The target is a DUF59 domain-containing protein from a Candidatus Bathyarchaeota archaeon: MRWNPSHPVCEETFKTCPLANSSMRRPLMDKDTVMEVLGKVYDPEYPLSVTELKIVEEEDIDISDEGLTVQFKPTTPYCPMGGIIGILIKYALEKKLGIPVKVKVKSGSHVQEEIFNEMLNQEDKYREILKKLEDSGILKSCVSF

The starting design is a 78-residue minibinder: QSFARAFLRALRGSGAAALEFHALYAAHAGPRPRAAFRLIIDDLGAEIRRELRRRMRSRDPDVRRKARGYDLLFRIYQ

Predicted starting complex, target first:
């Protein structure tokens, strides 16, 4: 089972893989699905999801032949949690959707956007910080699946 | 008063206290979050560590989540 826009959940645990059972294709992913996943991702500082806080809105999601890209806007331009929020979004989407996801700070929305984008774009840095989120209990606290 | 006191108010308080802390954080951090968190710890580190530990054991999941988030920031930027 491999990432494919035409096969939304074609994994060994899913009996209804379109290629296995039929020539019909099902949409793999759309913005509503992305928003539904993000509705279960919570801000560490506020008791609300990243969608309720408008940290990610539908227009911030780009689905194309090149893949899924999500922009996010921290709650303020100075929010010290901005980098953690980006990692939570990337982790939650990759975990739930089973595909690589590019996550970046919406241009102009945070004073540290370059630093956060560097952390999100460098796989070894991303994995290092993600490990700290796991060990601290933040992943379980903020990602409700 | 101090930048560290603003952090404690944000940790203990409402969204208004968080906004005040965010503004002071911007003034002290610039492009360097590590320096900002160092100033906080150098000033009130023992009190902050006790408060974070207590709140991470809170029965309120929102209180625990916020405390875990800030505790992680101090570990990242130490």
């Amino acid at each position: 089972m491999r990432w494919n826009p035409s096969h939304p959940v074609c994994e060994e645990t899913f009996k209804t893989c379109p290629l296995a059972n039929s020539s019909m294709r099902r949409p793999l992913m759309d913005k509503d699905t992305v928003m539904e996943v993000l509705g279960k991702v919570y801000d560490p500082e506020y008791p609300l999801s990243v969608t309720e806080l408008k940290i990610v809105e539908e227009e911030d999601i780009d689905i194309s032949d090149e893949g899924l890209t999500v922009q996010f806007k921290p709650t303020t331009p100075y929010c010290p949690m901005g980098g953690i929020i980006g990692i939570l979004i990337k982790y939650a989407l990759e975990k739930k959707l089973g595909i690589p996801v590019k996550v970046k700070v919406k241009s102009g929305s945070h004073v540290q956007e370059e630093i956060f984008n560097e952390m999100l774009n460098q796989e070894d840095k991303y994995r290092e910080i993600l490990k700290k989120l796991e060990d601290s209990g933040i992943l379980k606290s903020c990602v409700s699946f | 008063q101090s930048f560290a006191r603003a952090f404690l108010r944000a940790l203990r308080g409402s969204g208004a206290a968080a906004l005040e802390f965010h503004a002071l954080y911007a003034a002290h951090a610039g492009p360097r979050p590590r320096a900002a968190f160092r100033l906080i710890i150098d000033d009130l580190g023992a009190e902050i560590r006790r408060e974070l530990r207590r709140r991470m054991r809170s029965r309120d999941p929102d209180v625990r989540r916020k405390a875990r988030g800030y505790d992680l920031l101090f570990r990242i930027y130490q």

The site is part loop, part helix. The target's loops present the acidic E45 and polar T76 beside a largely nonpolar run of Y78, C79 and P80. Its helices add M81, I84 and L133, with K132 and S141 nearby. The binder meets the loops with H22, Y25 and A26 of helix 2, while its helix 4 spans both parts of the site.

Every structure and outcome here reflects a prediction of the interface, and none is a lab measurement. Each variant makes one or two swaps in the baseline, the best design so far, and is judged against it.

Owing to G15L and D62Y, the complex is predicted to weaken, so the baseline stays. Binder G15 only grazes target Y46, while binder D62 rests against target P47. Both swaps add bulk beside the same target loop, which may crowd it, but the variant has no reliable placement and the two effects can't be separated.

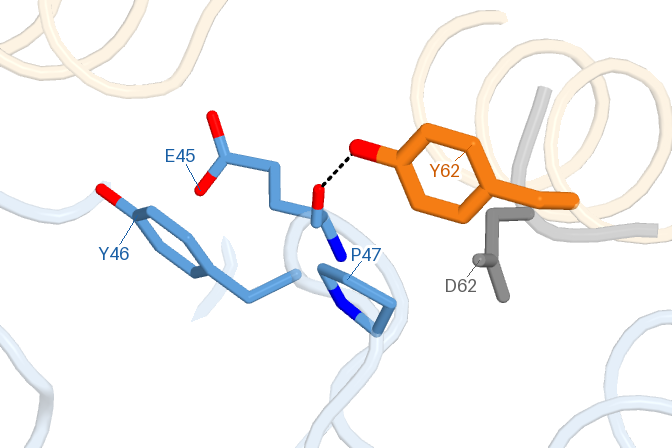
The D62Y swap beside target E45, Y46 and P47, with the old side chain in gray, the new one in orange and target residues in blue. Each close-up shows one of several predicted models, with close polar atoms joined by dashes; the text goes by what most predictions agree on, which may be fewer bonds.

With H22A under evaluation, the result is a far looser predicted binder. In the baseline, this helix 2 histidine hydrogen-bonds to target E45 and T76 and lies against C79 and P80. Alanine has neither the ring nor its polar nitrogens, a likely reason that no dependable binding arrangement emerges.

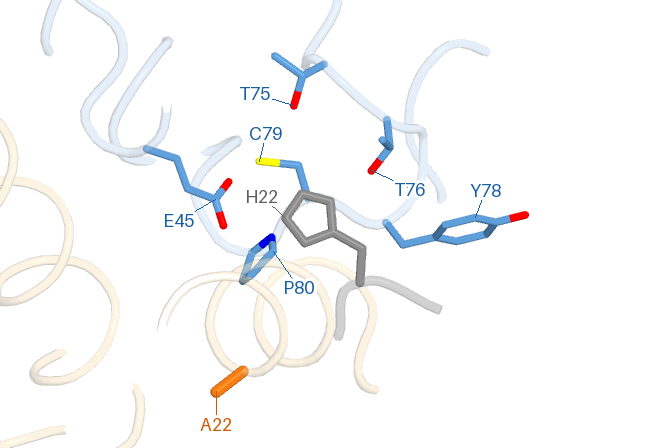
H22A, overlaid on the baseline pose, with target E45, T76, C79 and P80.

Benchmarked against the baseline, the L72Y variant ranks far lower for predicted binding. Binder L72, on helix 4, nestles among target I84, K132 and L133. The tyrosine's position is uncertain, but its long, rigid ring and polar tip may be too much for this mostly greasy spot.

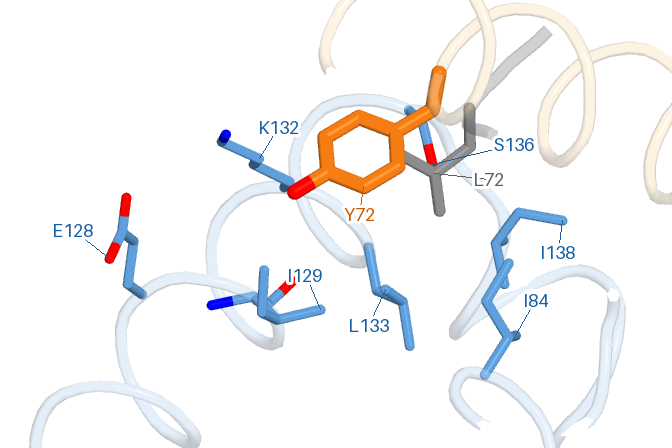
L72Y, overlaid on the baseline pose, among target I84, K132, L133, S136 and I138.

Flagging A18M with Y70L: probably far looser than the baseline, with no clear predicted pose. Binder A18 just brushes target E45 and Y46, whereas binder Y70 hydrogen-bonds to target E45 and leans on both E45 and M81. Leucine cannot make that bond, and methionine may crowd the loop. Either could account for the loss.

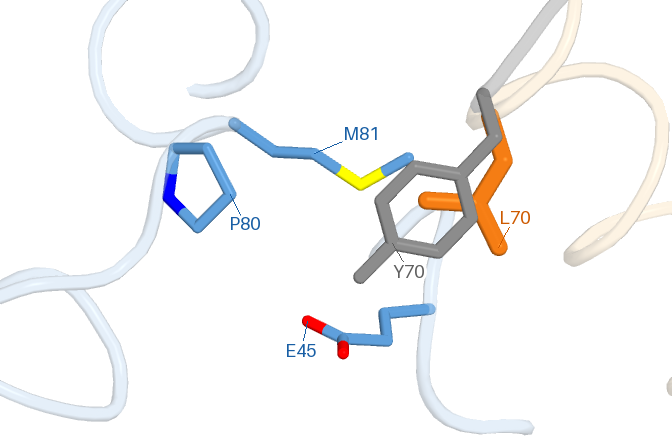
Y70L beside target E45, P80 and M81.

Owing to A26Q, the modelled complex weakens sharply and loses its defined arrangement. The methyl group of binder A26, on helix 2, sits against target Y78. Glutamine is longer and polar, so it plausibly keeps the helix from approaching that ring as closely.

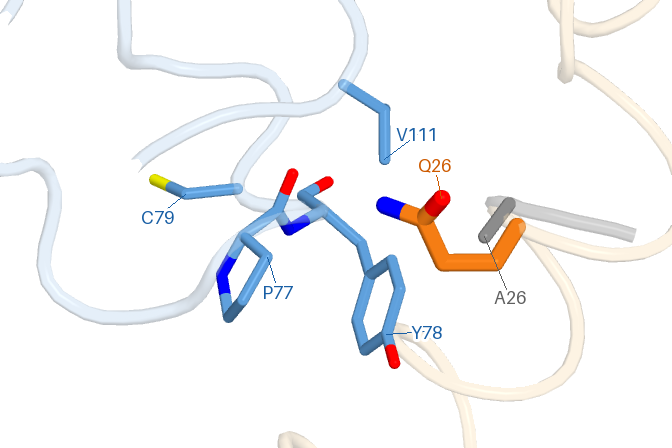
A26Q, overlaid on the baseline pose, near target P77, Y78, C79 and V111.

The pair under test is H22V and R68T, and the resulting binder is expected to be much looser. Valine can't reproduce the histidine's hydrogen bonds to target E45 and T76. On helix 4, threonine may be too short to reach target S141, the hydrogen-bond partner of binder R68. Without a trustworthy pose, both explanations remain inferences.

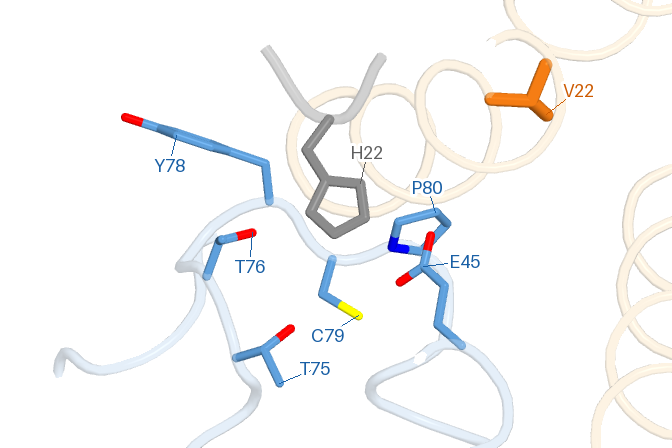
H22V, overlaid on the baseline pose, with target E45, T76, C79 and P80.

Set against the baseline, the variant with H22L and L73Y ranks far lower for computed binding and can't be placed reliably. Leucine roughly preserves the size of binder H22 but offers nothing polar to target E45 or T76. Meanwhile, tyrosine enlarges binder L73, which fits against target P80, M81 and I84. Lost hydrogen bonds, crowding or both could be responsible.

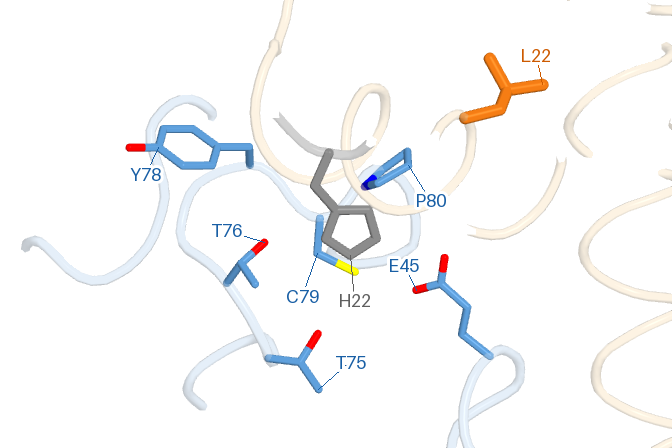
H22L, overlaid on the baseline pose, with target E45, T76, C79 and P80.

Flagging A23R with A35E: predicted to be far tighter, and both swaps enter the new baseline. Neither position, on binder helices 2 and 3 respectively, keeps a consistent contact with the target before or after. The differences appear elsewhere. Binder F21 now meets target P80, binder R75 makes a backbone hydrogen bond with target K132, and binder I76 picks up target I84 as binder L73 lets go of it.

The new charges may stabilize the binder's fold or adjust how its helices sit. The contacts don't reveal the mechanism, or which swap matters more.

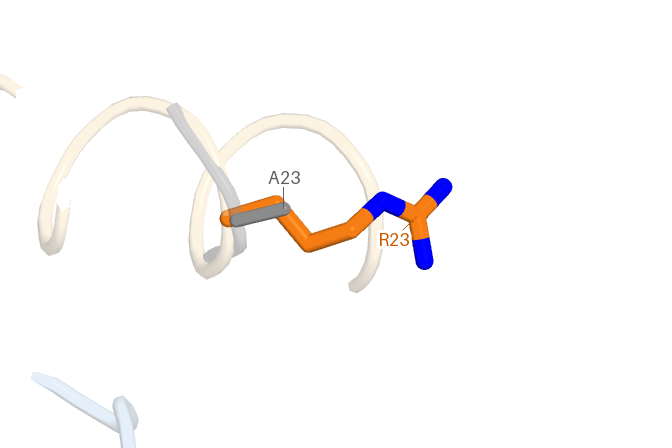
A23R, with no target residue close enough to be drawn.

Owing to G30A and F37A, the complex is expected to weaken greatly, and its geometry becomes uncertain. Binder G30, in a loop, only skims target Q112, and binder F37, on helix 3, hardly reaches target P80. Such light contacts explain little. The cause may lie within the binder, since glycine permits turns that alanine resists and phenylalanine often supports a core.

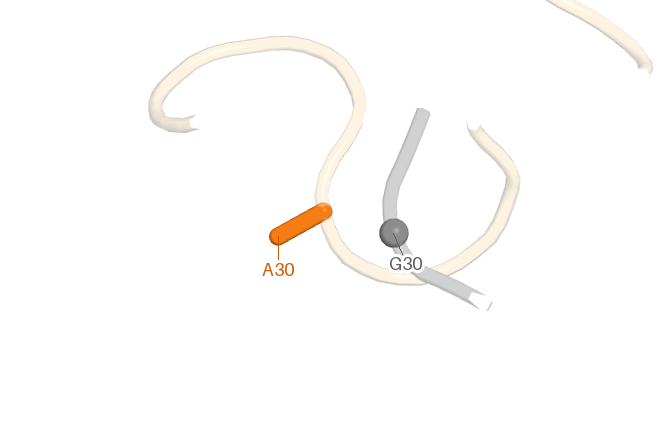
G30A, overlaid on the baseline pose, with no target residue near enough to show.

Here the swap is L72V, and the result is a tighter predicted binder that becomes the baseline. The leucine touches target I84, K132, L133 and I138, while valine keeps I84 and L133 and trades the others for S136. Nearby, binder R68 gains target I138 and binder L73 regains target I84, although binder Y77 loses a hydrogen bond to the backbone of target P80. A smaller side chain may let helix 4 settle more comfortably, which would also fit the poor showing of tyrosine here.

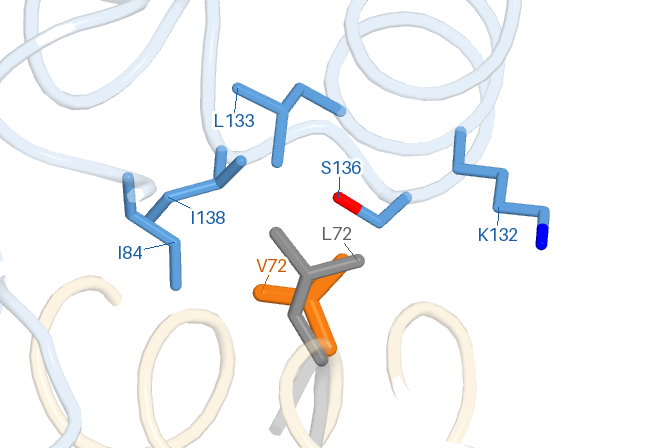
L72V among target I84, K132, L133, S136 and I138.

Benchmarked against the baseline, V72A ranks about equally for predicted binding, so valine stays. Alanine makes only glancing contact with target I84, L133, S136 and I138. However, binder R75 now rests on target S136 and binder I76 on target L133, so the neighbors appear to make up for what position 72 gives away.

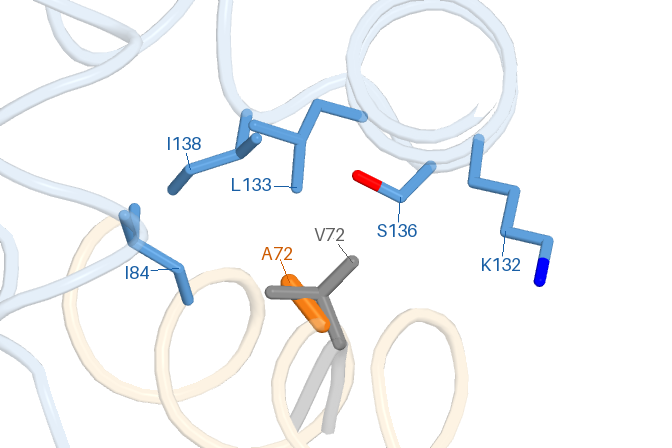
V72A among target I84, K132, L133, S136 and I138.

Flagging A27E: probably indistinguishable from the baseline in modelled binding, and not carried forward. Neither alanine nor glutamate at this helix 2 position has a lasting contact with the target, so the added charge seems to have little to act on.

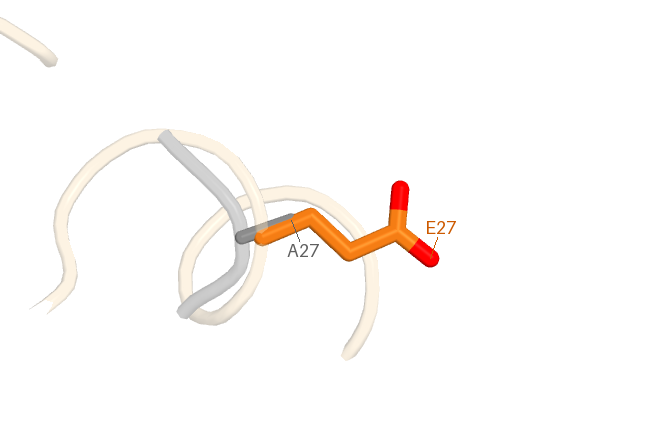
A27E, with no target residue close enough to be drawn.

Owing to A18G and R65Y, the predicted complex weakens severely and has no settled pose. Binder R65, on helix 4, lies along target Y42, P44, S141 and C142 and hydrogen-bonds to the S141 backbone. A stiff tyrosine may be unable to follow the same path. Binder A18 scarcely meets the target, but glycine there could destabilize helix 2, so the blame may be shared.

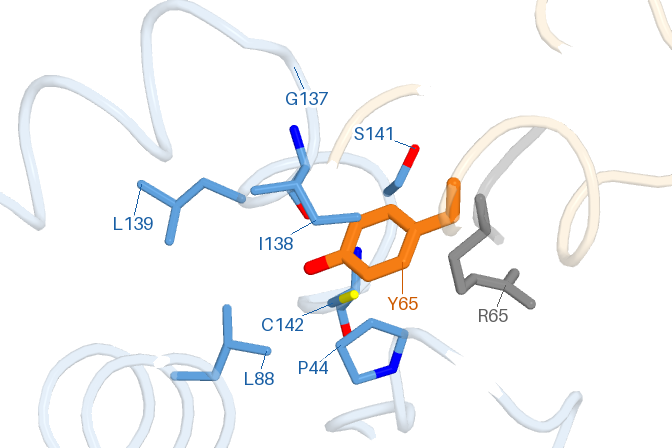
R65Y, overlaid on the baseline pose, near target P44, I138, S141 and C142.

The swaps being evaluated are H22K and Q78D, and they give a far looser binder in the prediction. Binder H22 sits among target E45, T76, Y78, C79 and P80, but the lysine instead touches target L53 and hydrogen-bonds to its backbone. Binder F21, D62 and R65 also lose target P80, P47 and Y42, respectively, suggesting that the binder has shifted. Its own residue 78 makes no stable contact in either form, which leaves the lysine as the likelier cause without proving it.

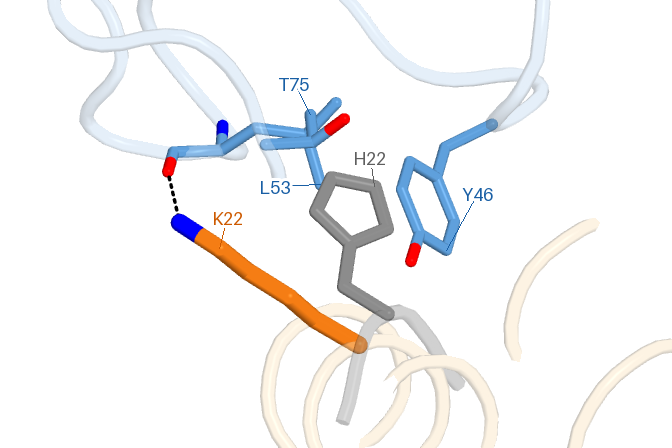
H22K, with the old binder overlaid on the new pose, near target Y46, L53 and T75.

Compared with the baseline, the variant with F21R and K66G ranks far lower for expected binding, and its placement is unresolved. Binder F21 offers target P80 an aromatic face, a good match for proline that a charged arginine may not supply. Binder K66 is only lightly in touch with target P44 and E45, but glycine removes a positive charge near that glutamate and could loosen helix 4. Either swap could be at fault.

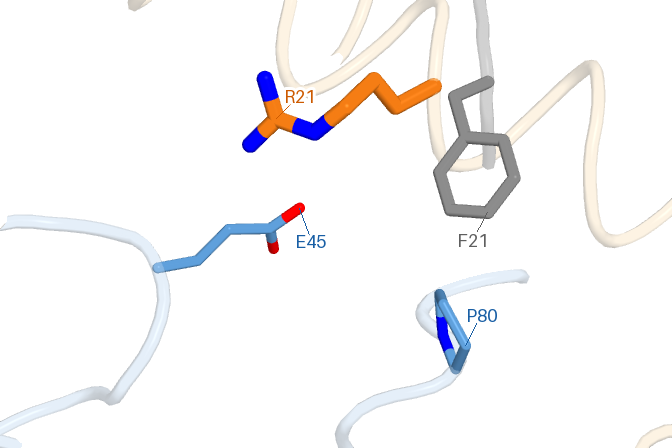
F21R, overlaid on the baseline pose, beside target E45 and P80.

Flagging Y70K: predicted to be far looser than the baseline. The lysine forms a salt bridge with target E45, replacing the tyrosine's hydrogen bond and its packing against E45 and M81. Binder R23 gains a contact with target Y78, but binder H22 loses its hydrogen bonds to target E45 and T76, and binder F21 leaves target P80. The tyrosine seems to organize this whole patch in a way that charge pairing alone does not.

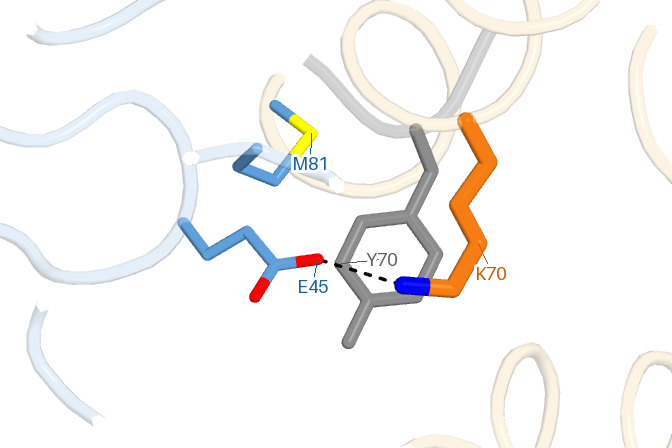
Y70K beside target E45 and M81.

With R68Y, the modelled complex stays about as strong as before, and the baseline keeps its arginine. Binder R68 lies against target G137 and I138, and tyrosine holds both while adding S141. This part of helix 4 apparently accepts either large side chain, with no clear need for a positive charge.

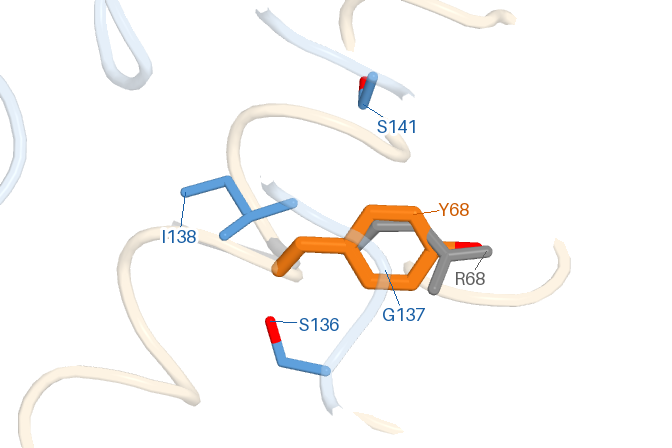
R68Y beside target S136, G137, I138 and S141.

Now G15L is evaluated alone, and the resulting binder is predicted to be far looser, with no convincing pose. Binder G15, on helix 2, makes only faint contact with target Y46, yet there may be no room for a large side chain there. This suggests that G15L contributes to the loss seen alongside D62Y, although that comparison uses a different baseline.

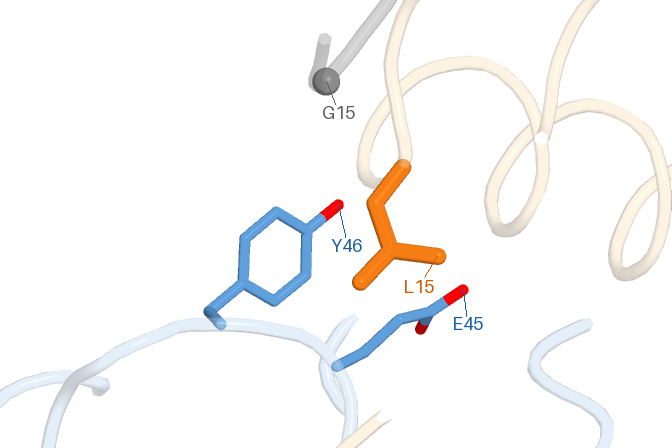
G15L, overlaid on the baseline pose, beside target E45 and Y46.

The best design overall carries A23R, A35E and L72V: QSFARAFLRALRGSGAAALEFHRLYAAHAGPRPREAFRLIIDDLGAEIRRELRRRMRSRDPDVRRKARGYDVLFRIYQ

It ranks far above the starting design for predicted binding, and its interface is modelled with confidence.

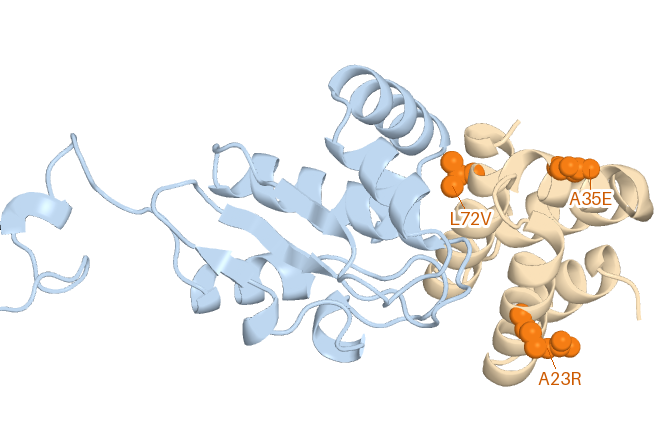
The whole final complex, with the target in pale blue, the binder in pale orange and the side chains from A23R, A35E and L72V as orange spheres.

Against this target, the predictions favor a polar anchor surrounded by close nonpolar packing. The anchor is binder H22 and Y70, two rings that hydrogen-bond to target E45, with the histidine also reaching target T76. Every variant that replaces either fares far worse, including the single swaps H22A and Y70K. Around them, binder F21, Y25 and L73 cover target P80, and the small binder A26 sits on target Y78.

Along helix 4, the favored design keeps a long, flexible R65 spanning target P44 and S141, and hydrophobic L73 and I76 against target I84. Binder position 72 does best when small and nonpolar, as valine or alanine, while position 68 takes arginine or tyrosine. Away from the interface, binder R23 and E35 are favored as a pair. The predictions argue against adding bulk at binder positions 15, 26 and 72, trading an anchoring ring for a charge, and assuming that a residue with little target contact is free to change.